The binder covers a patch made mostly of loops on the target, a cupredoxin domain-containing protein from an Anaerolineales bacterium. A short stretch of strand and a little helix complete the surface, which mixes nonpolar side chains with charged and polar ones.

Target sequence: MNRRQLWTGLVVACCWLCGCSAPLAARAVSLEVVGTDELRFEPAELTAPAGVTINLTFRNQGNLQHSFALLPEAADINLFTINQENFPGEIDTGQIDGGASFRLAIDSLDPGSYTYICLTPGHAAAGMVGTLLVEGQSR

Starting binder, a 74-residue minibinder: MSEAFKEFRKNLNRAKNFLIQVYVLIVLRKYGEEVDEEYYDPEPLEIVRSISDEDLEIVFKKMIEIIAAIEKLQ

Folding the sequences together gives this model.
């Protein structure tokens, strides 16, 4: 019985893993933001590097419906009248029930400051707004 | 879609919008935020002004329950 054969299989697996490096452009970060019944995002400020995928989890910790919606950079919106129908962006969770979570994959952000809001009527005007700061140079 | 069903949804949305305004104004008051009265109907403004400091927290929690229940109808 060759008890030493186990080592050979392990060595071969190591060599394969070294050759199967992650794609060079597949860098990702994970962020979490929470929505509350106090009509707030926690945190109200997020930071991410440019040029990576952002795996954002929105968690609705409250009882009210909330959303996470990322505005285009320098968007001109009225916080009192913005809603799901007139939102100028493409990145949102839609309405998320209390106690639920939703995961977004956000790709290809240039460096800049991006506002995120809740699109539930009245919530952004009440202060349910945050900032995603994207830093650095994408490659 | 029936005319009666369209009218029901319209009235439900009006009721929800009214309750959301009261709730938002309660939140602004709790956080000491400025109120731009141009964006709110007179009745929600009057209601929130009438809430005593003693009652504010219980009204806030009740408003959450009511609005959450209406959201489940939609």
């Amino acid at each position: 019985m060759n008890r030493r054969q186990l080592w050979t299989g392990l060595v071969v697996a190591c060599c394969w893993l070294c050759g199967c490096s992650a794609p060079l452009a597949a860098r990702a970060v994970s962020l979490e933001v929470v929505g509350t019944d106090e009509l707030r995002f926690e945190p109200a400020e997020l930071t991410a590097p440019a040029g990576v995928t952002i795996n954002l989890t929105f968690r609705n910790q409250g009882n009210l419906q909330h959303s996470f919606a990322l505005l285009p950079e320098a968007a001109d919106i009225n916080l009192f009248t913005i809603n799901q129908e007139n939102f100028p962006g493409e990145i949102d969770t839609g309405q998320i029930d209390g106690g639920a979570s939703f995961r977004l994959a956000i790709d290809s952000l240039d460096p800049g400051s991006y506002t995120y809001i809740c699109l539930t009527p009245g919530h952004a005007a009440a202060g349910m707004v945050g900032t995603l700061l994207v830093e650095g140079q994408s490659r | 879609m029936s005319e009666a069903f369209k009218e029901f949804r319209k009235n439900l949305n009006r009721a929800k919008n009214f309750l959301i305004q009261v709730y938002v104004l309660i939140v602004l008051r709790k956080y000491g935020e400025e109120v731009d009265e141009e964006y709110y109907d007179p009745e929600p403004l009057e209601i929130v002004r009438s809430i005593s400091d003693e009652d504010l927290e219980i009204v806030f929690k009740k408003m959450i329950e009511i609005i959450a229940a209406i959201e489940k109808l939609q």

The binder's first helix lies across the target's D37 to R40 and reaches G122 and A126. Its third helix meets the target's D37, E38 and N63 to Q65, while a binder loop rests on the target's F80. All structures and outcomes here come from computation and remain unverified by measurement. Each design makes one substitution in the running best, initially the starting binder, and is compared with it.

## Design 1: V27Y

With V27Y, in the first helix, the binder is predicted to bind far more weakly. Valine sits against the target's L39, but with tyrosine the complex has no reliable modelled arrangement. The ring is probably too large for the space a compact valine fills. The starting binder remains the running best.

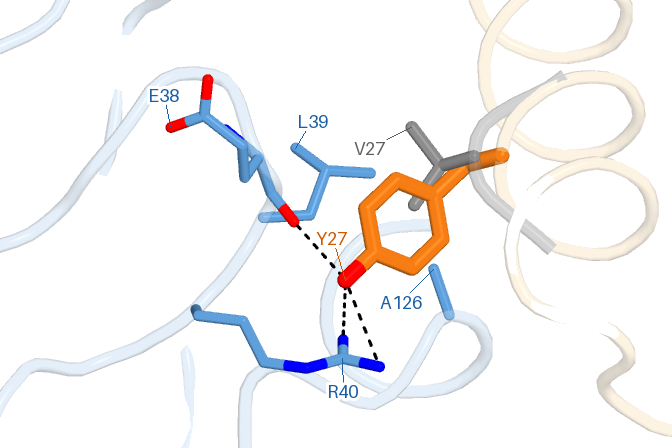
V27Y is shown near the target's E38, L39, R40 and A126, with the old side chain gray, the new one orange and target residues blue. These views use one predicted model apiece and draw its polar contacts as dashes; some don't hold up in repeat predictions, and the text doesn't count them.

## Design 2: I20T

I20T, also in the first helix, is predicted to bind more tightly and becomes the running best. Both isoleucine and the smaller, more polar threonine only graze the target's P121, so the local contact does not explain the gain. Elsewhere, the binder's Y39 gains a hydrogen bond to the target's N78, which may contribute.

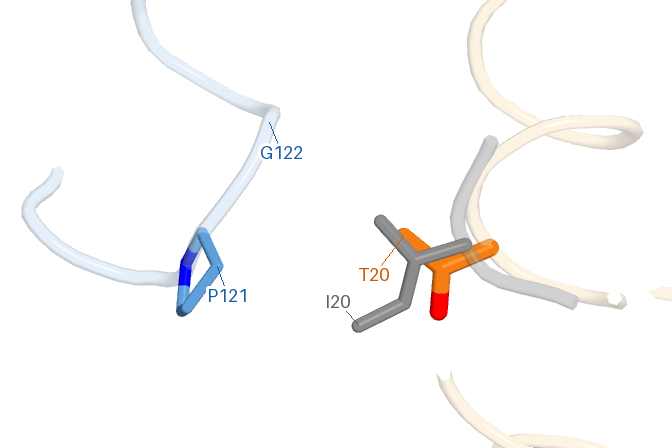
I20T is shown with the target's P121 and G122.

## Design 3: Y31D

Y31D, late in the first helix, leaves predicted binding about the same. Tyrosine lies against the target's E38 and R40, whereas aspartate forms a salt bridge with R40. The charge pair seems only to make up for the lost ring packing, and Y31 stays.

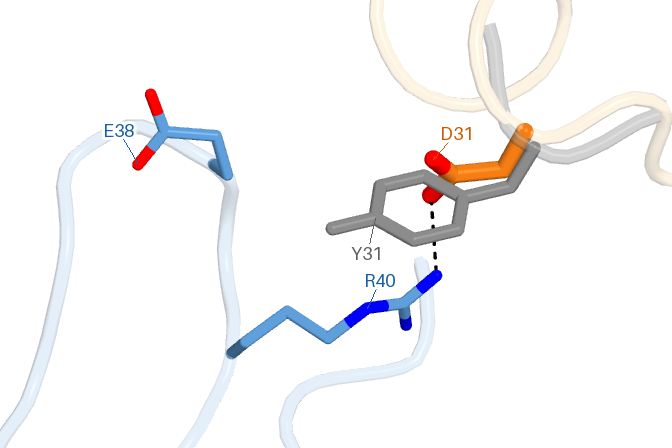
Y31D is shown with the target's E38 and R40.

## Design 4: E71K

The charge reversal E71K, in the third helix, is predicted to bind far more weakly and is dropped. Glutamate rests on the target's Q65 and hydrogen-bonds to its backbone. Lysine keeps the packing and finds a salt bridge with the target's D97, but the backbone bond disappears, as does the contact between the binder's A68 and the target's N63. Lysine cannot accept a hydrogen bond as glutamate does, and the new charge pair is apparently a poor replacement.

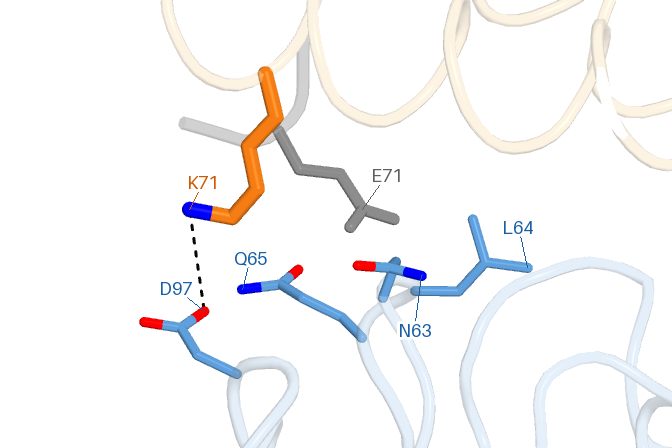
E71K is shown with the target's N63, L64, Q65 and D97.

## Design 5: I64F

Predicted binding is weaker with I64F in the third helix, so isoleucine stays. Both side chains touch the target's D37, N63 and L64, leaving no lost partner to account for the result. A broad, flat ring may simply fit here less well than a branched aliphatic side chain.

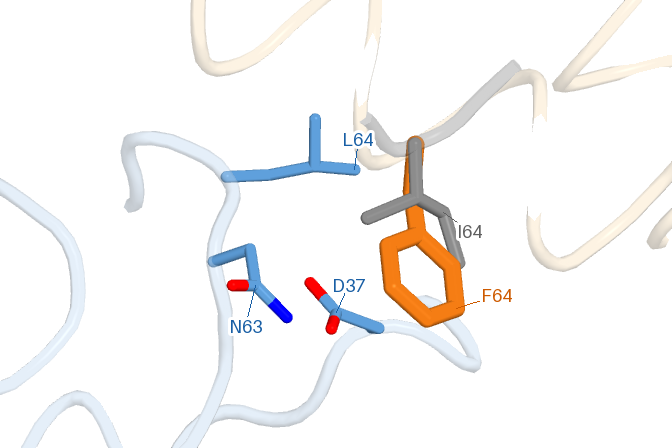
I64F is shown with the target's D37, N63 and L64.

## Design 6: E33M

E33M, in the loop after the first helix, is predicted to bind more tightly and joins I20T in the running best. Glutamate only brushes the target's R40, while methionine settles on the target's A126. A flexible nonpolar side chain plausibly suits that alanine's methyl group. The gain comes even though the binder's V24 loses its packing on the target's A126, and the binder's Y40 its packing on F80.

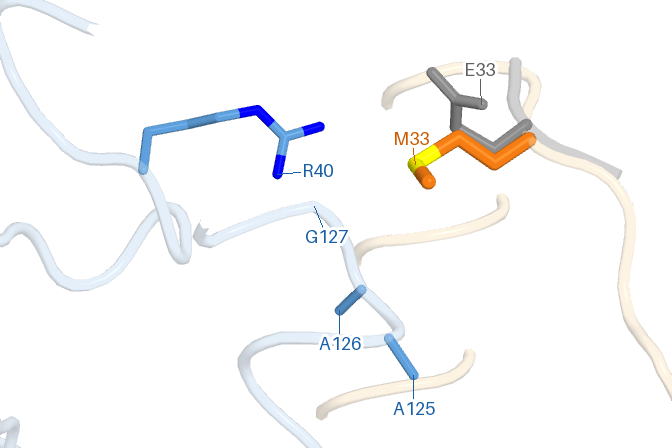
E33M is shown with the target's R40, A125, A126 and G127.

## Design 7: D36E

Lengthening a loop side chain with D36E makes little difference to predicted binding. Aspartate and glutamate both lie against the target's F80 and carry the same charge, so the extra methylene appears to add nothing useful. The running best keeps D36.

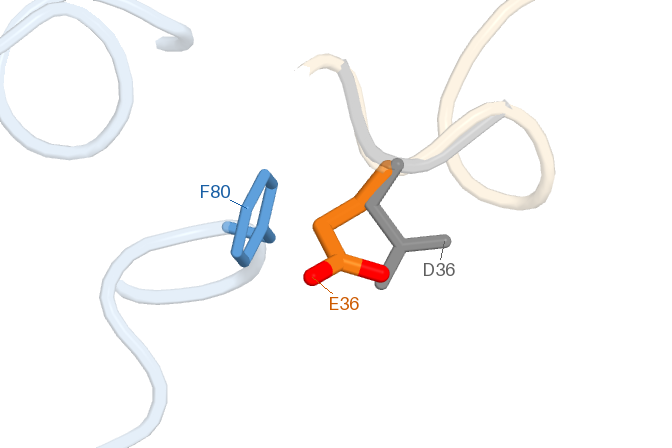
D36E is shown with the target's F80.

## Design 8: L28I

The design with L28I, in the first helix, is predicted to bind more tightly and takes over as the running best. Leucine and isoleucine both contact the target's A126, and the only other change is the loss of a hydrogen bond from the binder's Y31 to the target's E38. Neither explains the gain, though branching closer to the backbone may give a snugger fit.

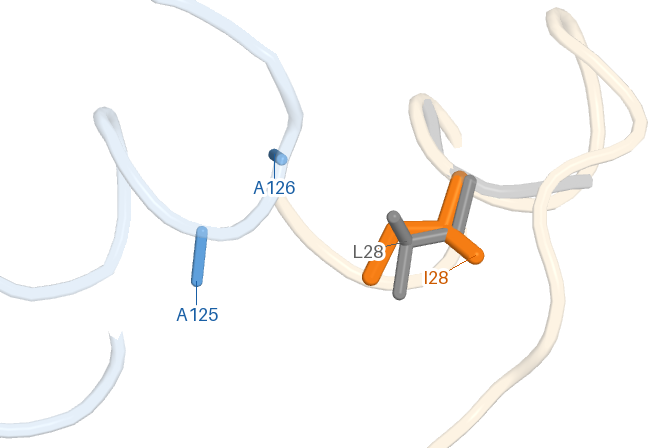
L28I is shown with the target's A125 and A126.

## Design 9: K30M

K30M, in the first helix, is predicted to bind about as tightly as the running best and is not kept. Lysine forms a salt bridge with the target's E38, while methionine makes no lasting contact. The binder's E57 also ceases to sit close to E38, so the loss of an attraction may be offset by relief of a repulsion.

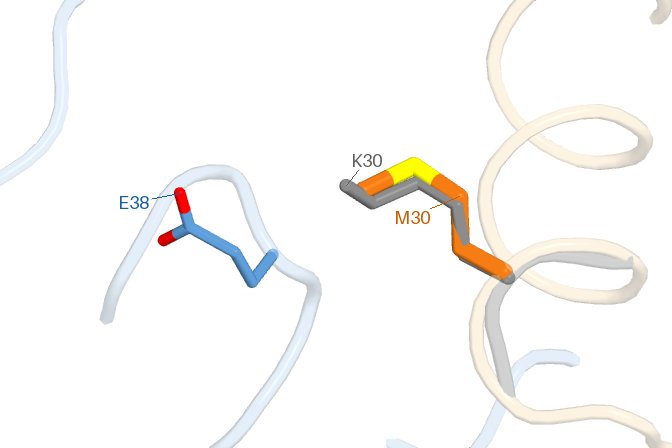
K30M is shown with the target's E38.

## Design 10: V24A

Trimming the first helix with V24A gives a design predicted to bind more weakly, and valine stays. Valine presses on the target's G122, whereas alanine only skims the target's L39, G122 and A126. Glycine has no side chain, so the binder probably has to supply the bulk that closes this gap.

Elsewhere, the binder's K30 and E57 both lose their proximity to the target's E38, and the binder's E71 comes off the target's L64.

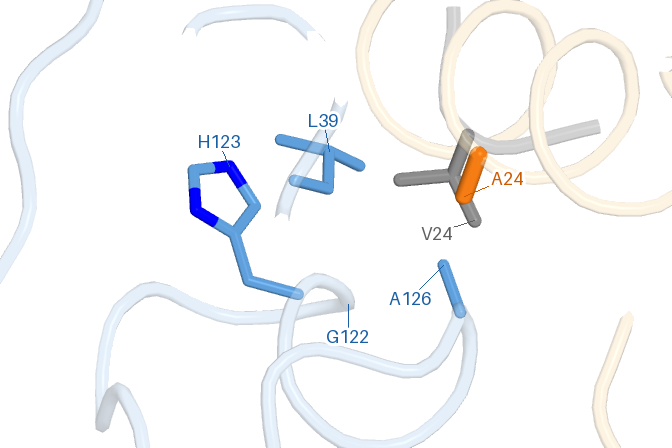
V24A is shown with the target's L39, G122, H123 and A126.

## Design 11: E71M

E71M, in the third helix, is predicted to bind more weakly and is set aside. In the running best, glutamate packs against the target's L64 and Q65 and bonds to the Q65 backbone; methionine holds none of these contacts. New contacts from the binder's Y31 to the target's E38 and the binder's I64 to the target's N63 do not compensate. Both lysine and methionine lose the backbone bond, suggesting that it is central to glutamate's value.

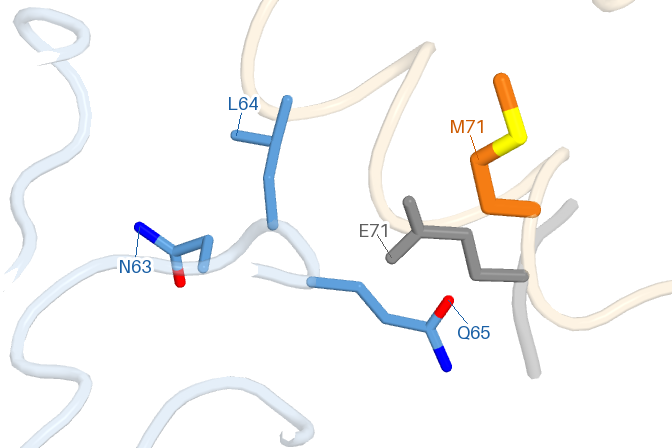
E71M is shown with the target's N63, L64 and Q65.

## Design 12: V24N

Weaker binding is predicted for V24N in the first helix, so V24 remains. Asparagine trades valine's firm contact with the target's G122 for glancing ones with the target's L39, P121 to H123 and A126. The binder's K30, E57 and E71 shift as they do with V24A. Alanine is too small and asparagine polar, by the likeliest reading, for a spot that favors solid nonpolar packing.

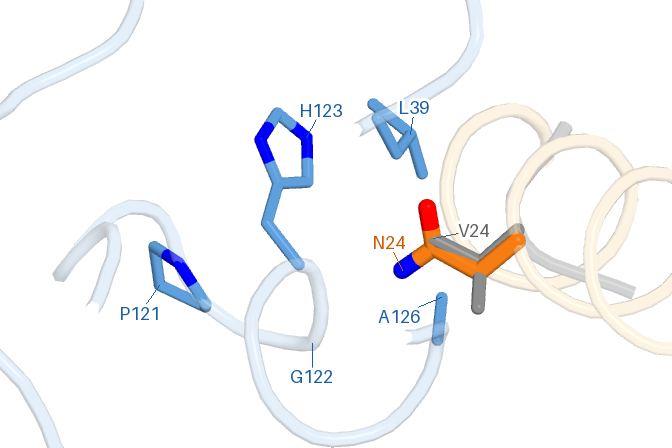
V24N is shown with the target's L39, P121, G122, H123 and A126.

## Design 13: Y40H

With Y40H in its loop, the binder is predicted to bind more weakly, and the substitution is dropped. The binder's Y40 is back against the target's F80 in the running best, but histidine hardly reaches it. The smaller, more polar ring probably covers the phenylalanine less well. New packing of the binder's Y39 on the target's N78 does not make up for it, and the shifts at the binder's K30, E57 and E71 recur.

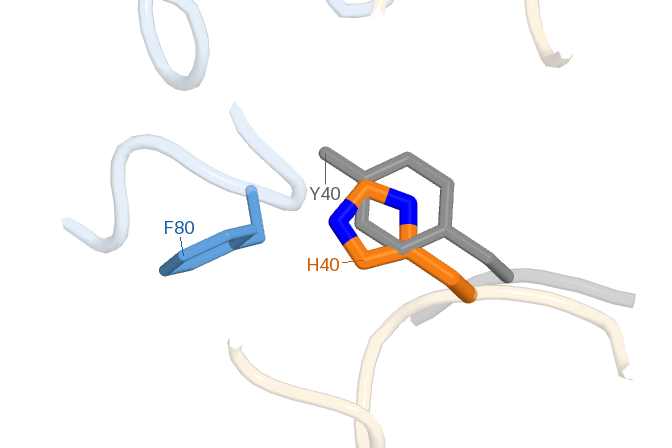
Y40H is shown with the target's F80.

## Design 14: Y23F

Y23F, in the first helix, leaves predicted binding essentially unchanged, and tyrosine stays. Phenylalanine keeps the packing on the target's L39 and L64 but loses the contact with H123 and the hydrogen bond to the D37 backbone. The ring therefore seems to matter more than the hydroxyl. The binder's K30, E57 and E71 shift here too, so those shifts alone are unlikely to explain the weaker designs.

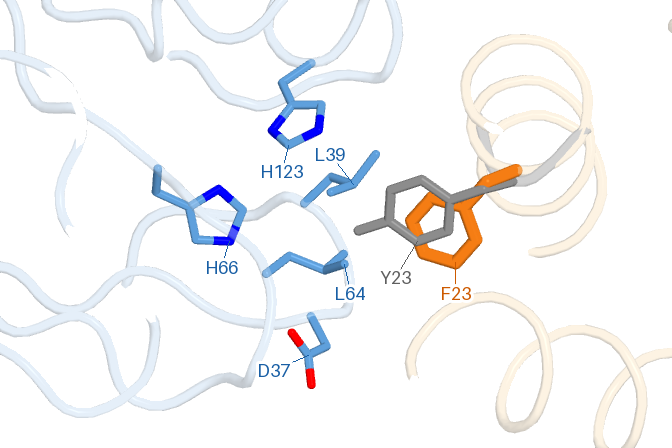
Y23F is shown with the target's D37, L39, L64, H66 and H123.

## Design 15: Y39L

The loop substitution Y39L is predicted to bind more weakly and is not carried forward. The binder's tyrosine hydrogen-bonds to the target's N78 and lies on F80 and T81. Leucine keeps only F80, and the binder's D36 also loses touch with that ring. Nonpolar bulk alone appears insufficient without tyrosine's reach and hydroxyl.

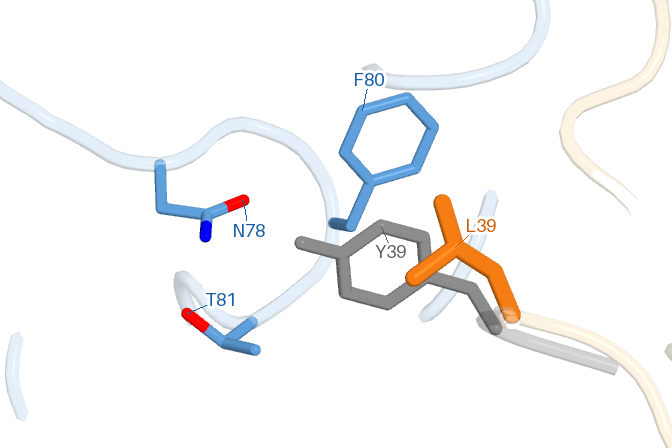
Y39L is shown with the target's N78, F80 and T81.

## Design 16: I67Q

I67Q, in the third helix, is predicted to bind more weakly, so isoleucine is retained. Glutamine still touches the target's L64, but a polar amide is probably a poorer partner for leucine. The binder's I64 also loses its hold on the target's L64, while the binder's M33 gains a contact with the target's G127.

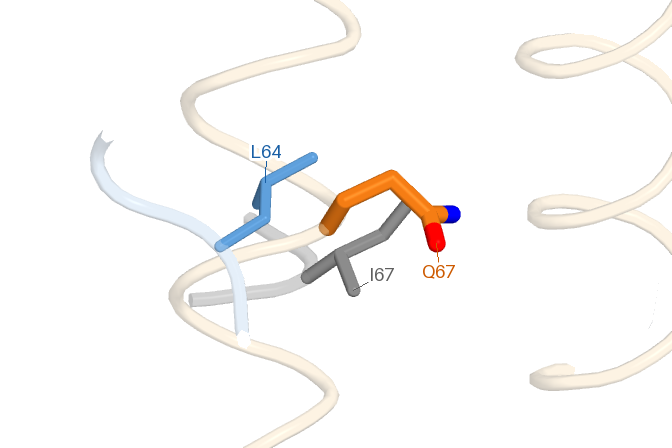
I67Q is shown with the target's L64.

## Design 17: F60Q

Predicted binding holds about level with F60Q in the third helix, and the running best is unchanged. Phenylalanine rests against the target's E38, whereas glutamine hydrogen-bonds to it, as the binder's Y31 now does too. Polar contacts seem to be an even exchange for ring packing at this acidic residue.

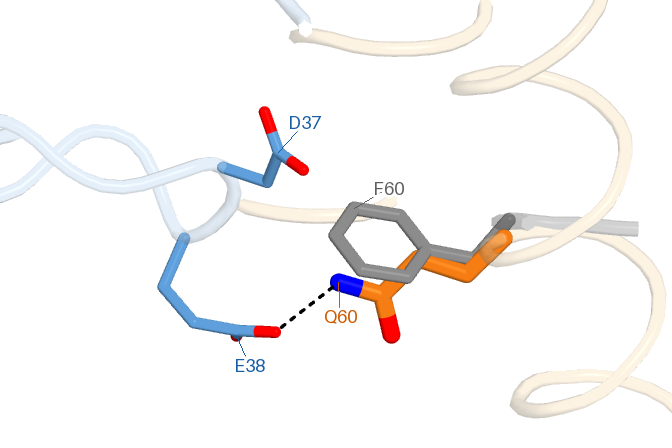
F60Q is shown with the target's D37 and E38.

## Design 18: F60Y

At the same position, F60Y is predicted to bind more weakly and is discarded. Tyrosine replaces the packing on the target's E38 with hydrogen bonding to the backbone of D37 and E38. Since glutamine is tolerated, polarity alone is an unlikely cause. A hydroxyl on a rigid ring may be harder to accommodate than a flexible amide, though the contacts do not settle this.

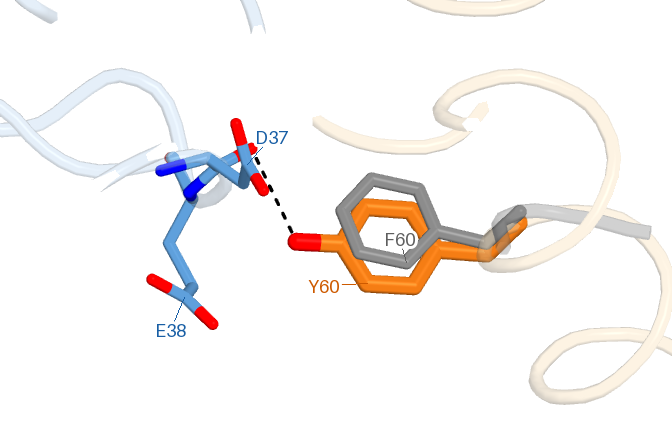
F60Y is shown with the target's D37 and E38.

## Design 19: Y39K

Y39K, in the loop, is also predicted to bind more weakly and is not kept. Like leucine, lysine touches the target's F80 but loses N78 and T81, and the binder's D36 again leaves F80. The binder's I64 gains contact with the target's N63, to no net benefit. Together, the two replacements suggest that tyrosine is valuable because it spans this stretch of target loop.

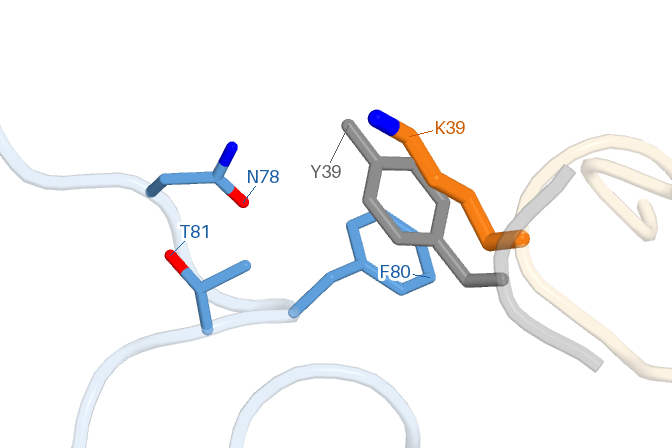
Y39K is shown with the target's N78, F80 and T81.

## What the predictions favor

The best design overall comes from design 8 and carries I20T, L28I and E33M. It is predicted to bind far more tightly than the starting binder, with a confidently modelled interface.

Final binder: MSEAFKEFRKNLNRAKNFLTQVYVLIVIRKYGMEVDEEYYDPEPLEIVRSISDEDLEIVFKKMIEIIAAIEKLQ

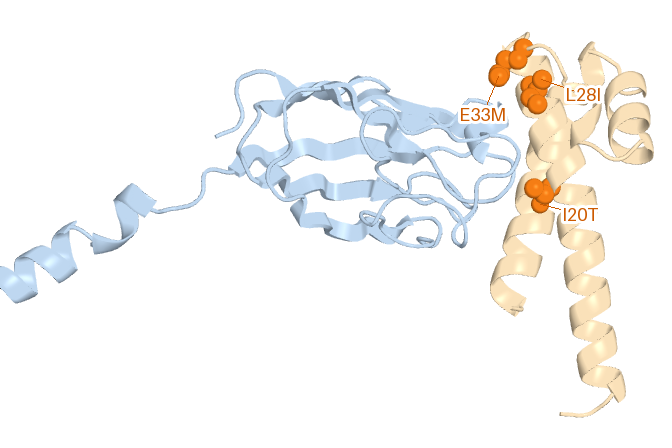
The whole final complex is shown with the target pale blue, the binder pale orange and the side chains that differ from the start as orange spheres.

The predictions favor closely fitted nonpolar side chains over the target's L39, L64, G122 and A126. On the binder, that means valine at 24 and 27, isoleucine at 28, 64 and 67, methionine at 33 and an aromatic ring at 23. Threonine is preferred to isoleucine at 20, for reasons that remain unclear.

Around the target's F80, they favor tyrosines at binder positions 39 and 40, the first also bonding to the target's N78. At binder position 71, they favor glutamate, which bonds to the backbone of the target's Q65. The target's E38 and R40 are more permissive: the changes tried at binder positions 30 and 31, and glutamine at 60, bring neither gain nor loss.

The predictions argue against tyrosine at binder positions 27 and 60, phenylalanine at 64, a small or polar side chain at 24 and an amide at 67. Above all, they warn against crowding the target's L39 or trading the Q65 backbone bond for a salt bridge.